# Mutations in an antibody Fv against phosphoribosyl-AMP cyclohydrolase

The target was bacterial phosphoribosyl-AMP cyclohydrolase, an enzyme of histidine biosynthesis.

Target sequence: MTTDPIEPKCREQGSEFLPKFDSNGLLSAVVTHAETAEVLMVAFMDREALDATIASGEAHFHSRSRGRLWKKGESSGHVLKVAEIGVDCDQDALVLRCHPQGPTCHTGAASCFYRRLEDGSLHRV

Starting Fv: VH: EVQLVQSGAEVKKPGASVKVSCKASGYTFIDYYMHWVRQAPGQGLEWIGYIVPQVGPTTYRRKFQGRVTMTADTSTSTVYMELSSLRSEDTAVYYCARFEADYDDVGYLDYWGQGTLVTVSS VL: DVQVTQSPSSLSASVGDRVTITCRSSQSALASVKVDLLSWYLHKPGKAPQLLIYEASIRASGVPDRFSGSGSGTDFTLTISSLQPEDFATYYCQQNKGGRFTFGQGTKVEIK

Backbone model:
């Protein structure tokens, strides 16, 4: 078994945290409510955002619009306190189970998933 | 076009309450926070607090905690600010203002109401 | 506890003058996204306040280019490069990091 490059079985079957970033240096992060399991938002993390999230216990992402670190809720006070980090089977996506300290969406919604696609149109949930 | 239209001037006695309205149009009301800011005569702008109309949470500046109540009526796209136990120093022009924020929570107050003069006198 | 202090409190200037207003925040306005959460507002008597500058340096839509903002962290400047008669107003800086909104005390600009 080789570890250079990291073989898929090492990520899938081993115990080592080996996050797999895409060609842009990003992985997907799904944020869920720690108590209800409701999906609150989906965002992207680079290595810097992942390390900042682990170190602080509060969710950080890579802002694709600004190309840099973004601490969720820093300007609003509505931070996401991380209770658990789940890792998918090939370690290229994460689930952050969080205690939100206010509305998660910048629109004021509890979840950014406040609309449902029905018959080609968006309807509020 | 975004418009915030406030209720008319009020004259109140000390100890009374006042409820100022702010009717929004030209945008999706529940997607934006609404702030209240006042200006007393000869003074600068003073932030009072905000309401999140979609879910109802409010945040008030500590000095107003216990005297101010903000509510929203999504069916009429209207925010209300009620200030109780009025004092002469509450004489001011009261403004509502919409908080515009991007996905990264970077935001500012982009549209303001015309203001409502509240005069507290005996 | 954030304190925001402007200087000067008032000034008089002639049409065409360059005007500089400073704003100091007791706590840094810089967010992790490397954007300063500091805005400038213009307020004329009898009118609603108007947004001029956000993110310390970005002009709001429709704001003339004679208005510019600069600075980062705790120290900020609003500059009016050539004062016009319509620029008679009181100017406010405002910081909103952490969900708290704090206005400076204002700078009244009088046109001669």
């Amino acid at each position: 078994m080789t570890t250079d490059p990291i073989e898929p079985k090492c990520r899938e079957q081993g115990s080592e945290f080996l996050p797999k970033f895409d060609s842009n240096g990003l992985l997907s992060a799904v944020v869920t409510h720690a108590e209800t399991a409701e999906v609150l938002m989906v965002a992207f993390m680079d290595r810097e955002a992942l390390d900042a999230t682990i170190a602080s216990g509060e969710a950080h992402f890579h802002s694709r619009s600004r190309g840099r670190l973004w601490k969720k809720g820093e300007s609003s006070g509505h931070v996401l306190k991380v209770a658990e980090i789940g890792v998918d089977c090939d370690q290229d996506a994460l689930v952050l189970r969080c205690h939100p300290q206010g509305p998660t969406c910048h629109t004021g919604a509890a979840s950014c998933f406040y609309r449902r696609l029905e018959d080609g149109s968006l309807h509020r949930v | 076009e975004v418009q915030l239209v406030q209720s008319g001037a009020e004259v109140k006695k000390p100890g009374a309450s006042v409820k100022v309205s702010c009717k929004a149009s030209g945008y999706t009301f529940i997607d934006y926070y609404m702030h209240w800011v006042r200006q007393a005569p000869g003074q600068g702008l003073e932030w009072i607090g905000y309401i999140v109309p979609q879910v109802g949470p409010t945040t008030y500046r500590r000095k107003f905690q216990g005297r101010v109540t903000m509510t929203a009526d999504t069916s009429t796209s209207t925010v209300y600010m009620e200030l109780s136990s009025l004092r002469s120093e509450d004489t001011a022009v009261y403004y509502c203002a919409r908080f515009e924020a991007d996905y990264d929570d970077v935001g500012y107050l982009d549209y303001w109401g015309q203001g409502t003069l509240v005069t507290v006198s005996s | 506890d954030v304190q925001v202090t402007q200087s000067p409190s008032s000034l008089s200037a002639s049409v065409g003058d360059r005007v500089t207003i400073t704003c100091r925040s007791s706590q840094s306005a810089l967010a992790s996204v490397k954007v300063d959460l500091l805005s400038w507002y213009l307020h004329k008597p009898g009118k609603a306040p108007q947004l001029l500058i956000y993110e310390a340096s970005i002009r709001a839509s429709g704001v003339p280019d004679r208005f510019s903002g600069s600075g980062s962290g705790t120290d900020f400047t609003l500059t009016i490069s050539s004062l016009q008669p319509e620029d008679f107003a009181t100017y406010y800086c405002q910081q909103n990091k952490g969900g708290r909104f704090t206005f400076g005390q204002g700078t009244k600009v009088e046109i001669k």

The site centered on target residues S63 to H78, a stretch rich in serines and charges, and extended to the Q101 to A110 loop and R124. Binder residues are marked HC (heavy chain) or LC (light chain) and numbered sequentially, not by an antibody scheme. All structures and binding outcomes here were computed rather than measured.

## Step 1: LC L37->F

LC L37->F ranked about level with the starting design, which remained the running best. Leucine had rested against target S75, and phenylalanine reached E74 as well. Nearby, LC K97 lost its salt bridge to target E74, so gains and losses may have offset each other.

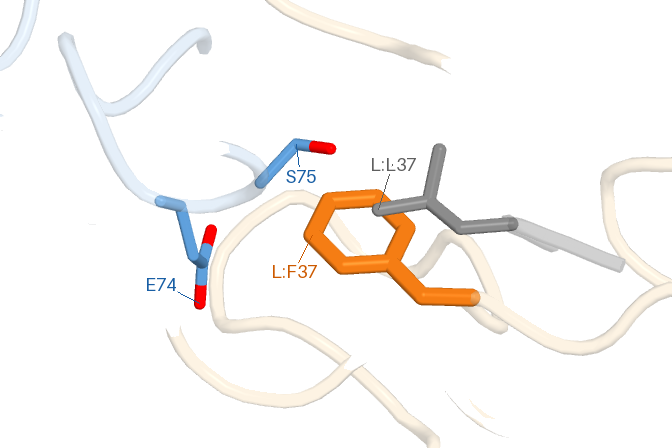
LC L37->F is shown beside target E74 and S75, with the old side chain gray, the new one orange and target residues blue. In every panel, a dashed line is a polar contact in that particular model; the text counts only contacts that most of the models share.

## Step 2: LC G99->Y

Predicted binding was essentially unchanged by LC G99->Y, and glycine stayed. Tyrosine preserved the backbone hydrogen bond to target S75 and added packing against S75, S76 and H78. However, hydrogen bonds from HC D105 and LC G98 to the same loop's backbone disappeared, possibly cancelling the benefit.

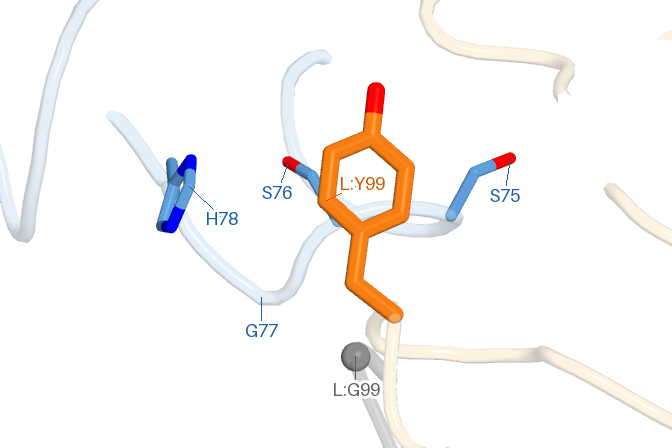
LC G99->Y is shown with target S75, S76, G77 and H78.

## Step 3: HC Y103->T

HC Y103->T came out even with the running best and was not kept. The tyrosine had contacted target W70 and H106, whereas the smaller threonine reached only H106. Its contact with W70 therefore appeared dispensable.

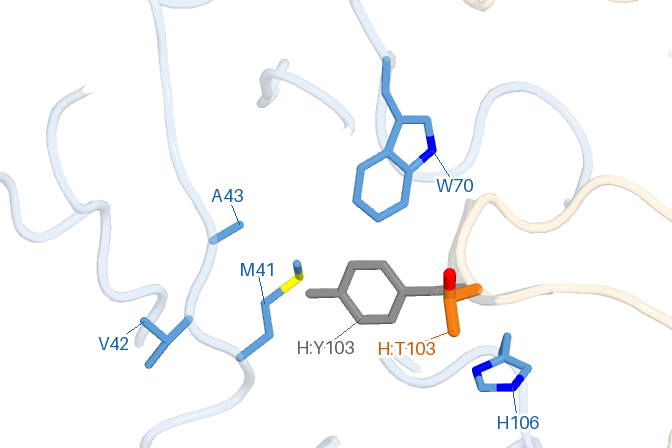
HC Y103->T is shown near target V42, W70 and H106.

## Step 4: LC G98->D

The ranking hardly moved with LC G98->D, leaving the running best as it was. Aspartate made the same backbone hydrogen bonds to target E74 and S75 as glycine. Such bonds need no particular side chain, and the added carboxylate found no partner.

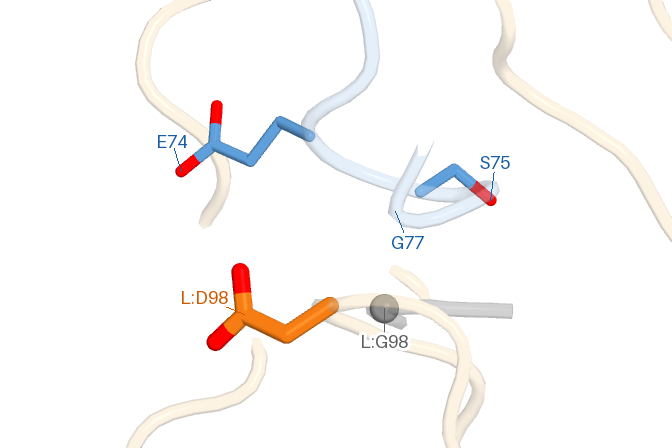
LC G98->D is shown alongside target E74, S75 and G77.

## Step 5: LC G98->Y

LC G98->Y was predicted neither to improve nor to impair binding, and was set aside. Tyrosine retained the backbone bonds, hydrogen-bonded to target K71 and lay against E74, G77 and V79. The contacts did not explain why this larger footprint brought no advantage.

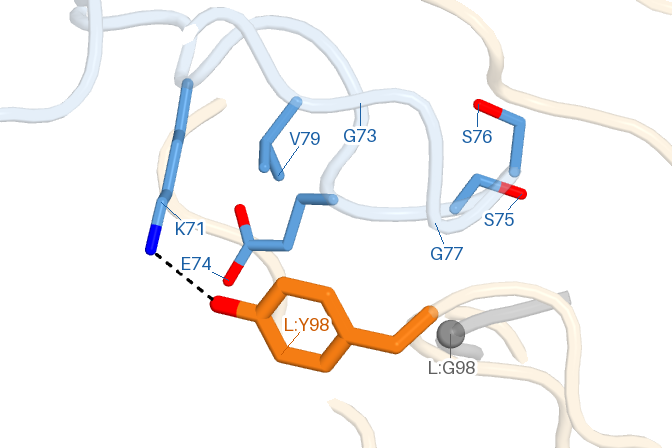
LC G98->Y is shown among target K71, E74, S75, G77 and V79.

## Step 6: LC L37->S

LC L37->S ranked lower than the running best and was dropped. Leucine had packed against target S75, but the serine variant gave no reliable pose for comparison. Since phenylalanine had been tolerated, the position probably needed hydrophobic bulk that a small polar residue could not supply.

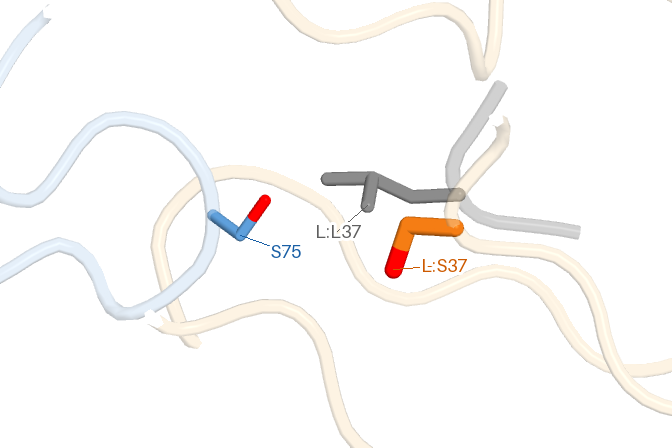
LC L37->S is shown next to target S75.

## Step 7: LC G99->L

With LC G99->L, the Fv was expected to be a weaker binder, so glycine was retained. The complex was too uncertain to tell whether the backbone bond to target S75 survived. Size alone seemed an unlikely cause, given the result with tyrosine; leucine's branched shape may have fitted less well than a flat ring.

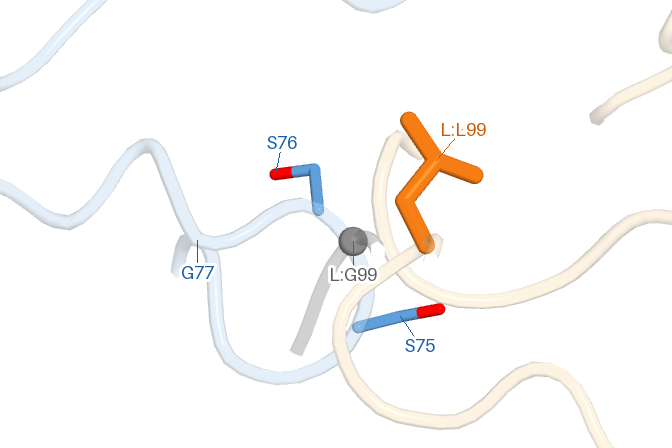
LC G99->L is shown with target S75, S76 and G77.

## Step 8: HC D105->S

HC D105->S made no clear difference to the ranking and was not adopted. Serine kept a backbone hydrogen bond to target S75 but gave up aspartate's salt bridge with K72 and its bond to the G73 backbone. New contacts elsewhere, including LC N96 with the target S75 backbone, may have compensated.

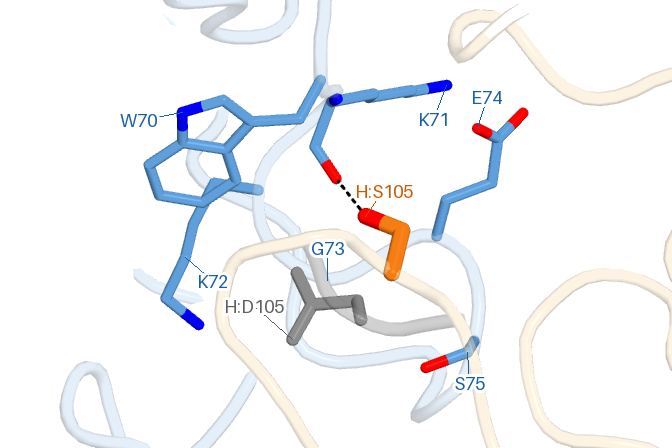
HC D105->S is shown near target K72, G73 and S75, with the old binder laid onto the new pose.

## Step 9: HC I30->N

The prediction placed HC I30->N alongside the running best, and isoleucine stayed. Its packing against target R124 was lost, while asparagine only grazed T107. That nonpolar contact seemed to contribute little, although new hydrogen bonds to target S75 elsewhere could have masked a cost.

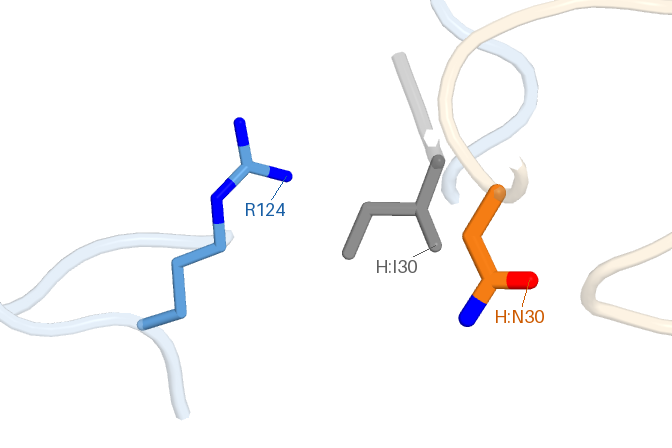
HC I30->N is shown beside target R124.

## Step 10: HC D102->R

HC D102->R ranked about the same, so the starting design was still the running best. Reversing the charge removed a salt bridge with target R66, and arginine found no lasting contact. HC D104 also paired with target R66, which perhaps made the lost bridge redundant.

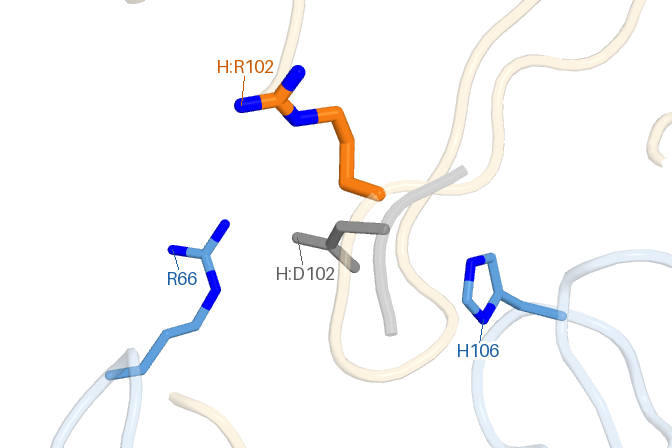
HC D102->R is shown with target R66 and H106.

## Step 11: LC S32->T

LC S32->T came out ahead in the prediction and became the running best. Like serine, threonine touched target L69 and hydrogen-bonded to E74 through backbone and side chain. The bond to the target K71 backbone was lost, as were the LC V33 backbone bond to target L69 and the LC K97 salt bridge.

These contacts did not explain the gain. Threonine keeps the hydroxyl and adds a methyl branch, which may have steadied CDR-L1.

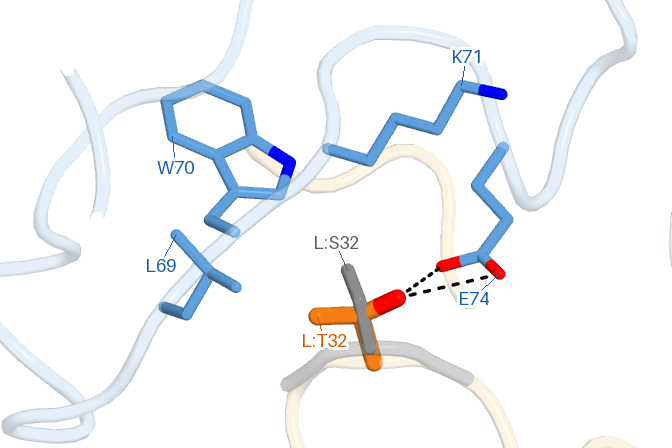
LC S32->T is shown against target L69, W70, K71 and E74.

## Step 12: HC Q54->G

Added to the design carrying LC T32, HC Q54->G left the ranking level and was not kept. Glutamine had lain against target G108 and A109, while glycine made no consistent contact. Elsewhere, LC V33 regained its backbone bond to target L69. The glutamine side chain appeared nonessential.

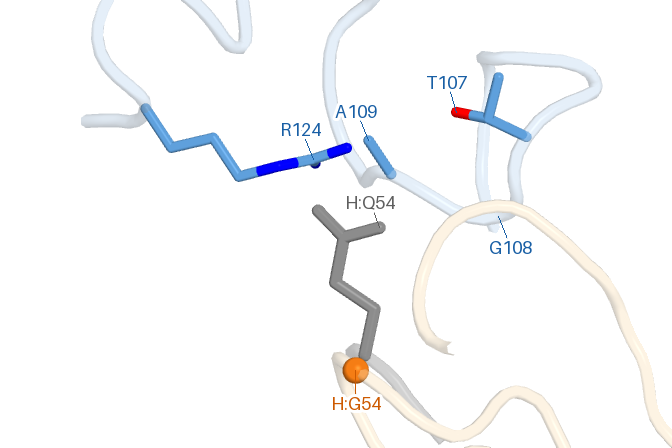
HC Q54->G is shown near target T107, G108, A109 and R124.

## Step 13: HC Q54->N

HC Q54->N was expected to bind about as well as the running best, which stood. The shorter amide still touched target G108 but no longer reached A109. Together with the glycine result, this suggested that side-chain reach mattered little here.

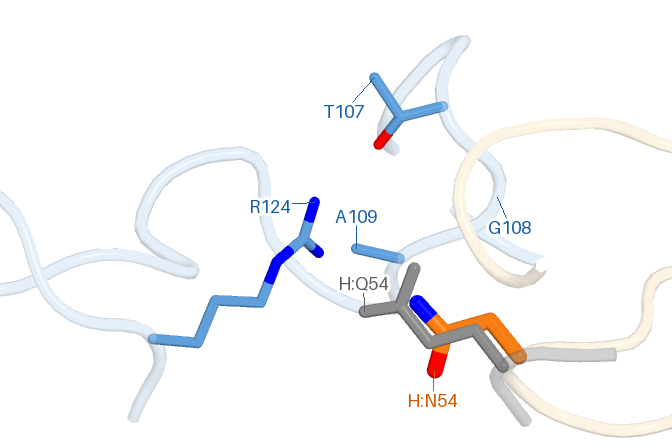
HC Q54->N is shown with target T107, G108, A109 and R124.

## Step 14: HC P57->F

HC P57->F was predicted to improve binding and joined LC T32 in the running best. Proline had made no stable contact, whereas phenylalanine settled against target H78, Q101, G102 and P103. Glycine and proline offer exposed backbone and nonpolar surface that suit an aromatic ring. Covering this patch without losing other contacts probably accounted for the gain.

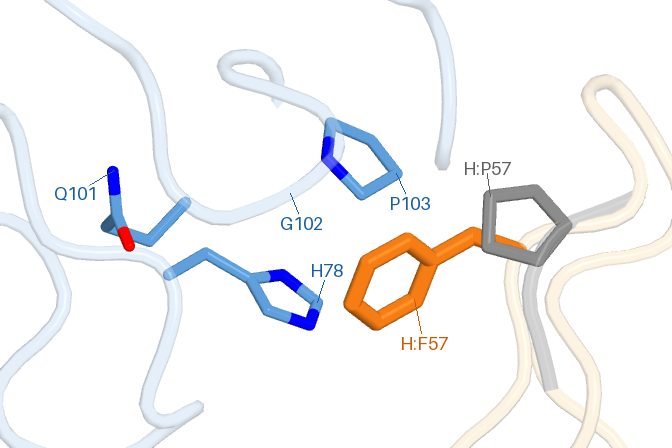
HC P57->F is shown beside target H78, Q101, G102 and P103.

## Step 15: HC F57->W

No clear change in rank followed HC F57->W, so phenylalanine was carried forward. Tryptophan covered target Q101, G102 and P103 but lost H78. Either ring apparently served this patch, with no benefit from the larger one.

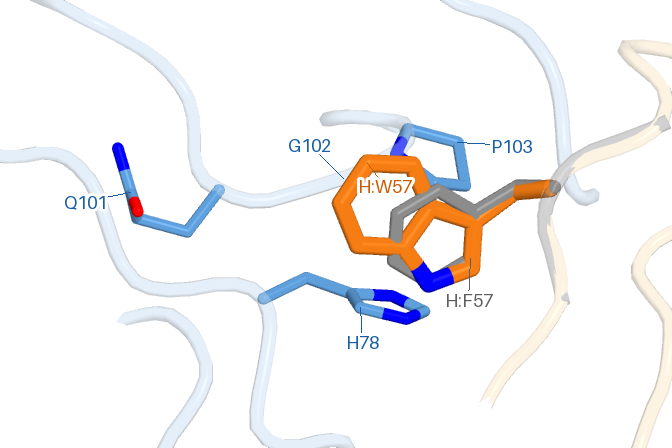
HC F57->W is shown alongside target H78, Q101, G102 and P103.

## Step 16: HC A101->L

HC A101->L ranked higher and was taken into the running best. Alanine had only brushed target H106, while leucine packed against both H106 and S76. HC D105 also gained packing with target W70 and G73 and a hydrogen bond to the E74 backbone, although HC F57 lost touch with target H78. The longer hydrophobic side chain likely filled space between the two target loops and helped seat CDR-H3.

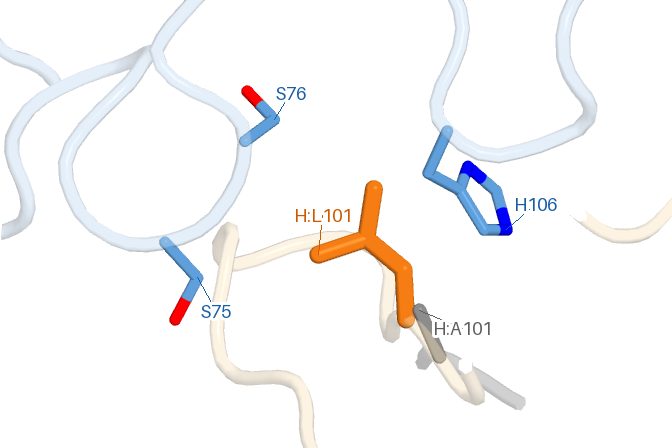
HC A101->L is shown with target S75, S76 and H106.

## The final design

The best design overall was LC S32->T + HC P57->F + HC A101->L. It ranked far higher than the start, and its interface was predicted with confidence.

Final Fv: VH: EVQLVQSGAEVKKPGASVKVSCKASGYTFIDYYMHWVRQAPGQGLEWIGYIVPQVGFTTYRRKFQGRVTMTADTSTSTVYMELSSLRSEDTAVYYCARFELDYDDVGYLDYWGQGTLVTVSS VL: DVQVTQSPSSLSASVGDRVTITCRSSQSALATVKVDLLSWYLHKPGKAPQLLIYEASIRASGVPDRFSGSGSGTDFTLTISSLQPEDFATYYCQQNKGGRFTFGQGTKVEIK

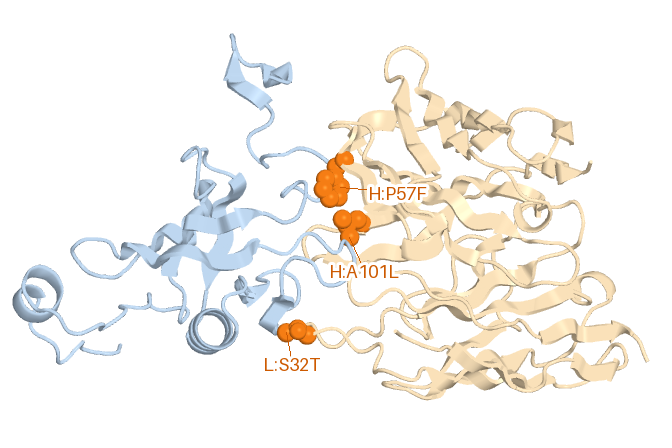
The whole final complex is shown with the target pale blue, the binder pale orange and the side chains that differ from the start as orange spheres.

## What this target wants from a binder

The predictions favored hydrophobic side chains at two underused positions: an aromatic ring at HC 57 over target Q101 to P103, and leucine at HC 101 against target S76 and H106. They also preferred threonine to serine at LC 32, beside target L69 and E74, and a bulky nonpolar residue at LC 37, against target S75.

A polar network carried much of the remaining modelled interface. HC D104 paired with target R66, HC D31 with target R124, and HC Y33 and Y50 hydrogen-bonded to target H78, though none of these positions was varied. HC D102 and D105 also formed salt bridges, yet each could be replaced singly in the starting design without a clear predicted cost.

The substitutions to avoid, by these predictions, were serine at LC 37 and leucine at LC 99. Extra contacts alone did not ensure a higher rank: at LC 98 and LC 99, glycine served as well as tyrosine.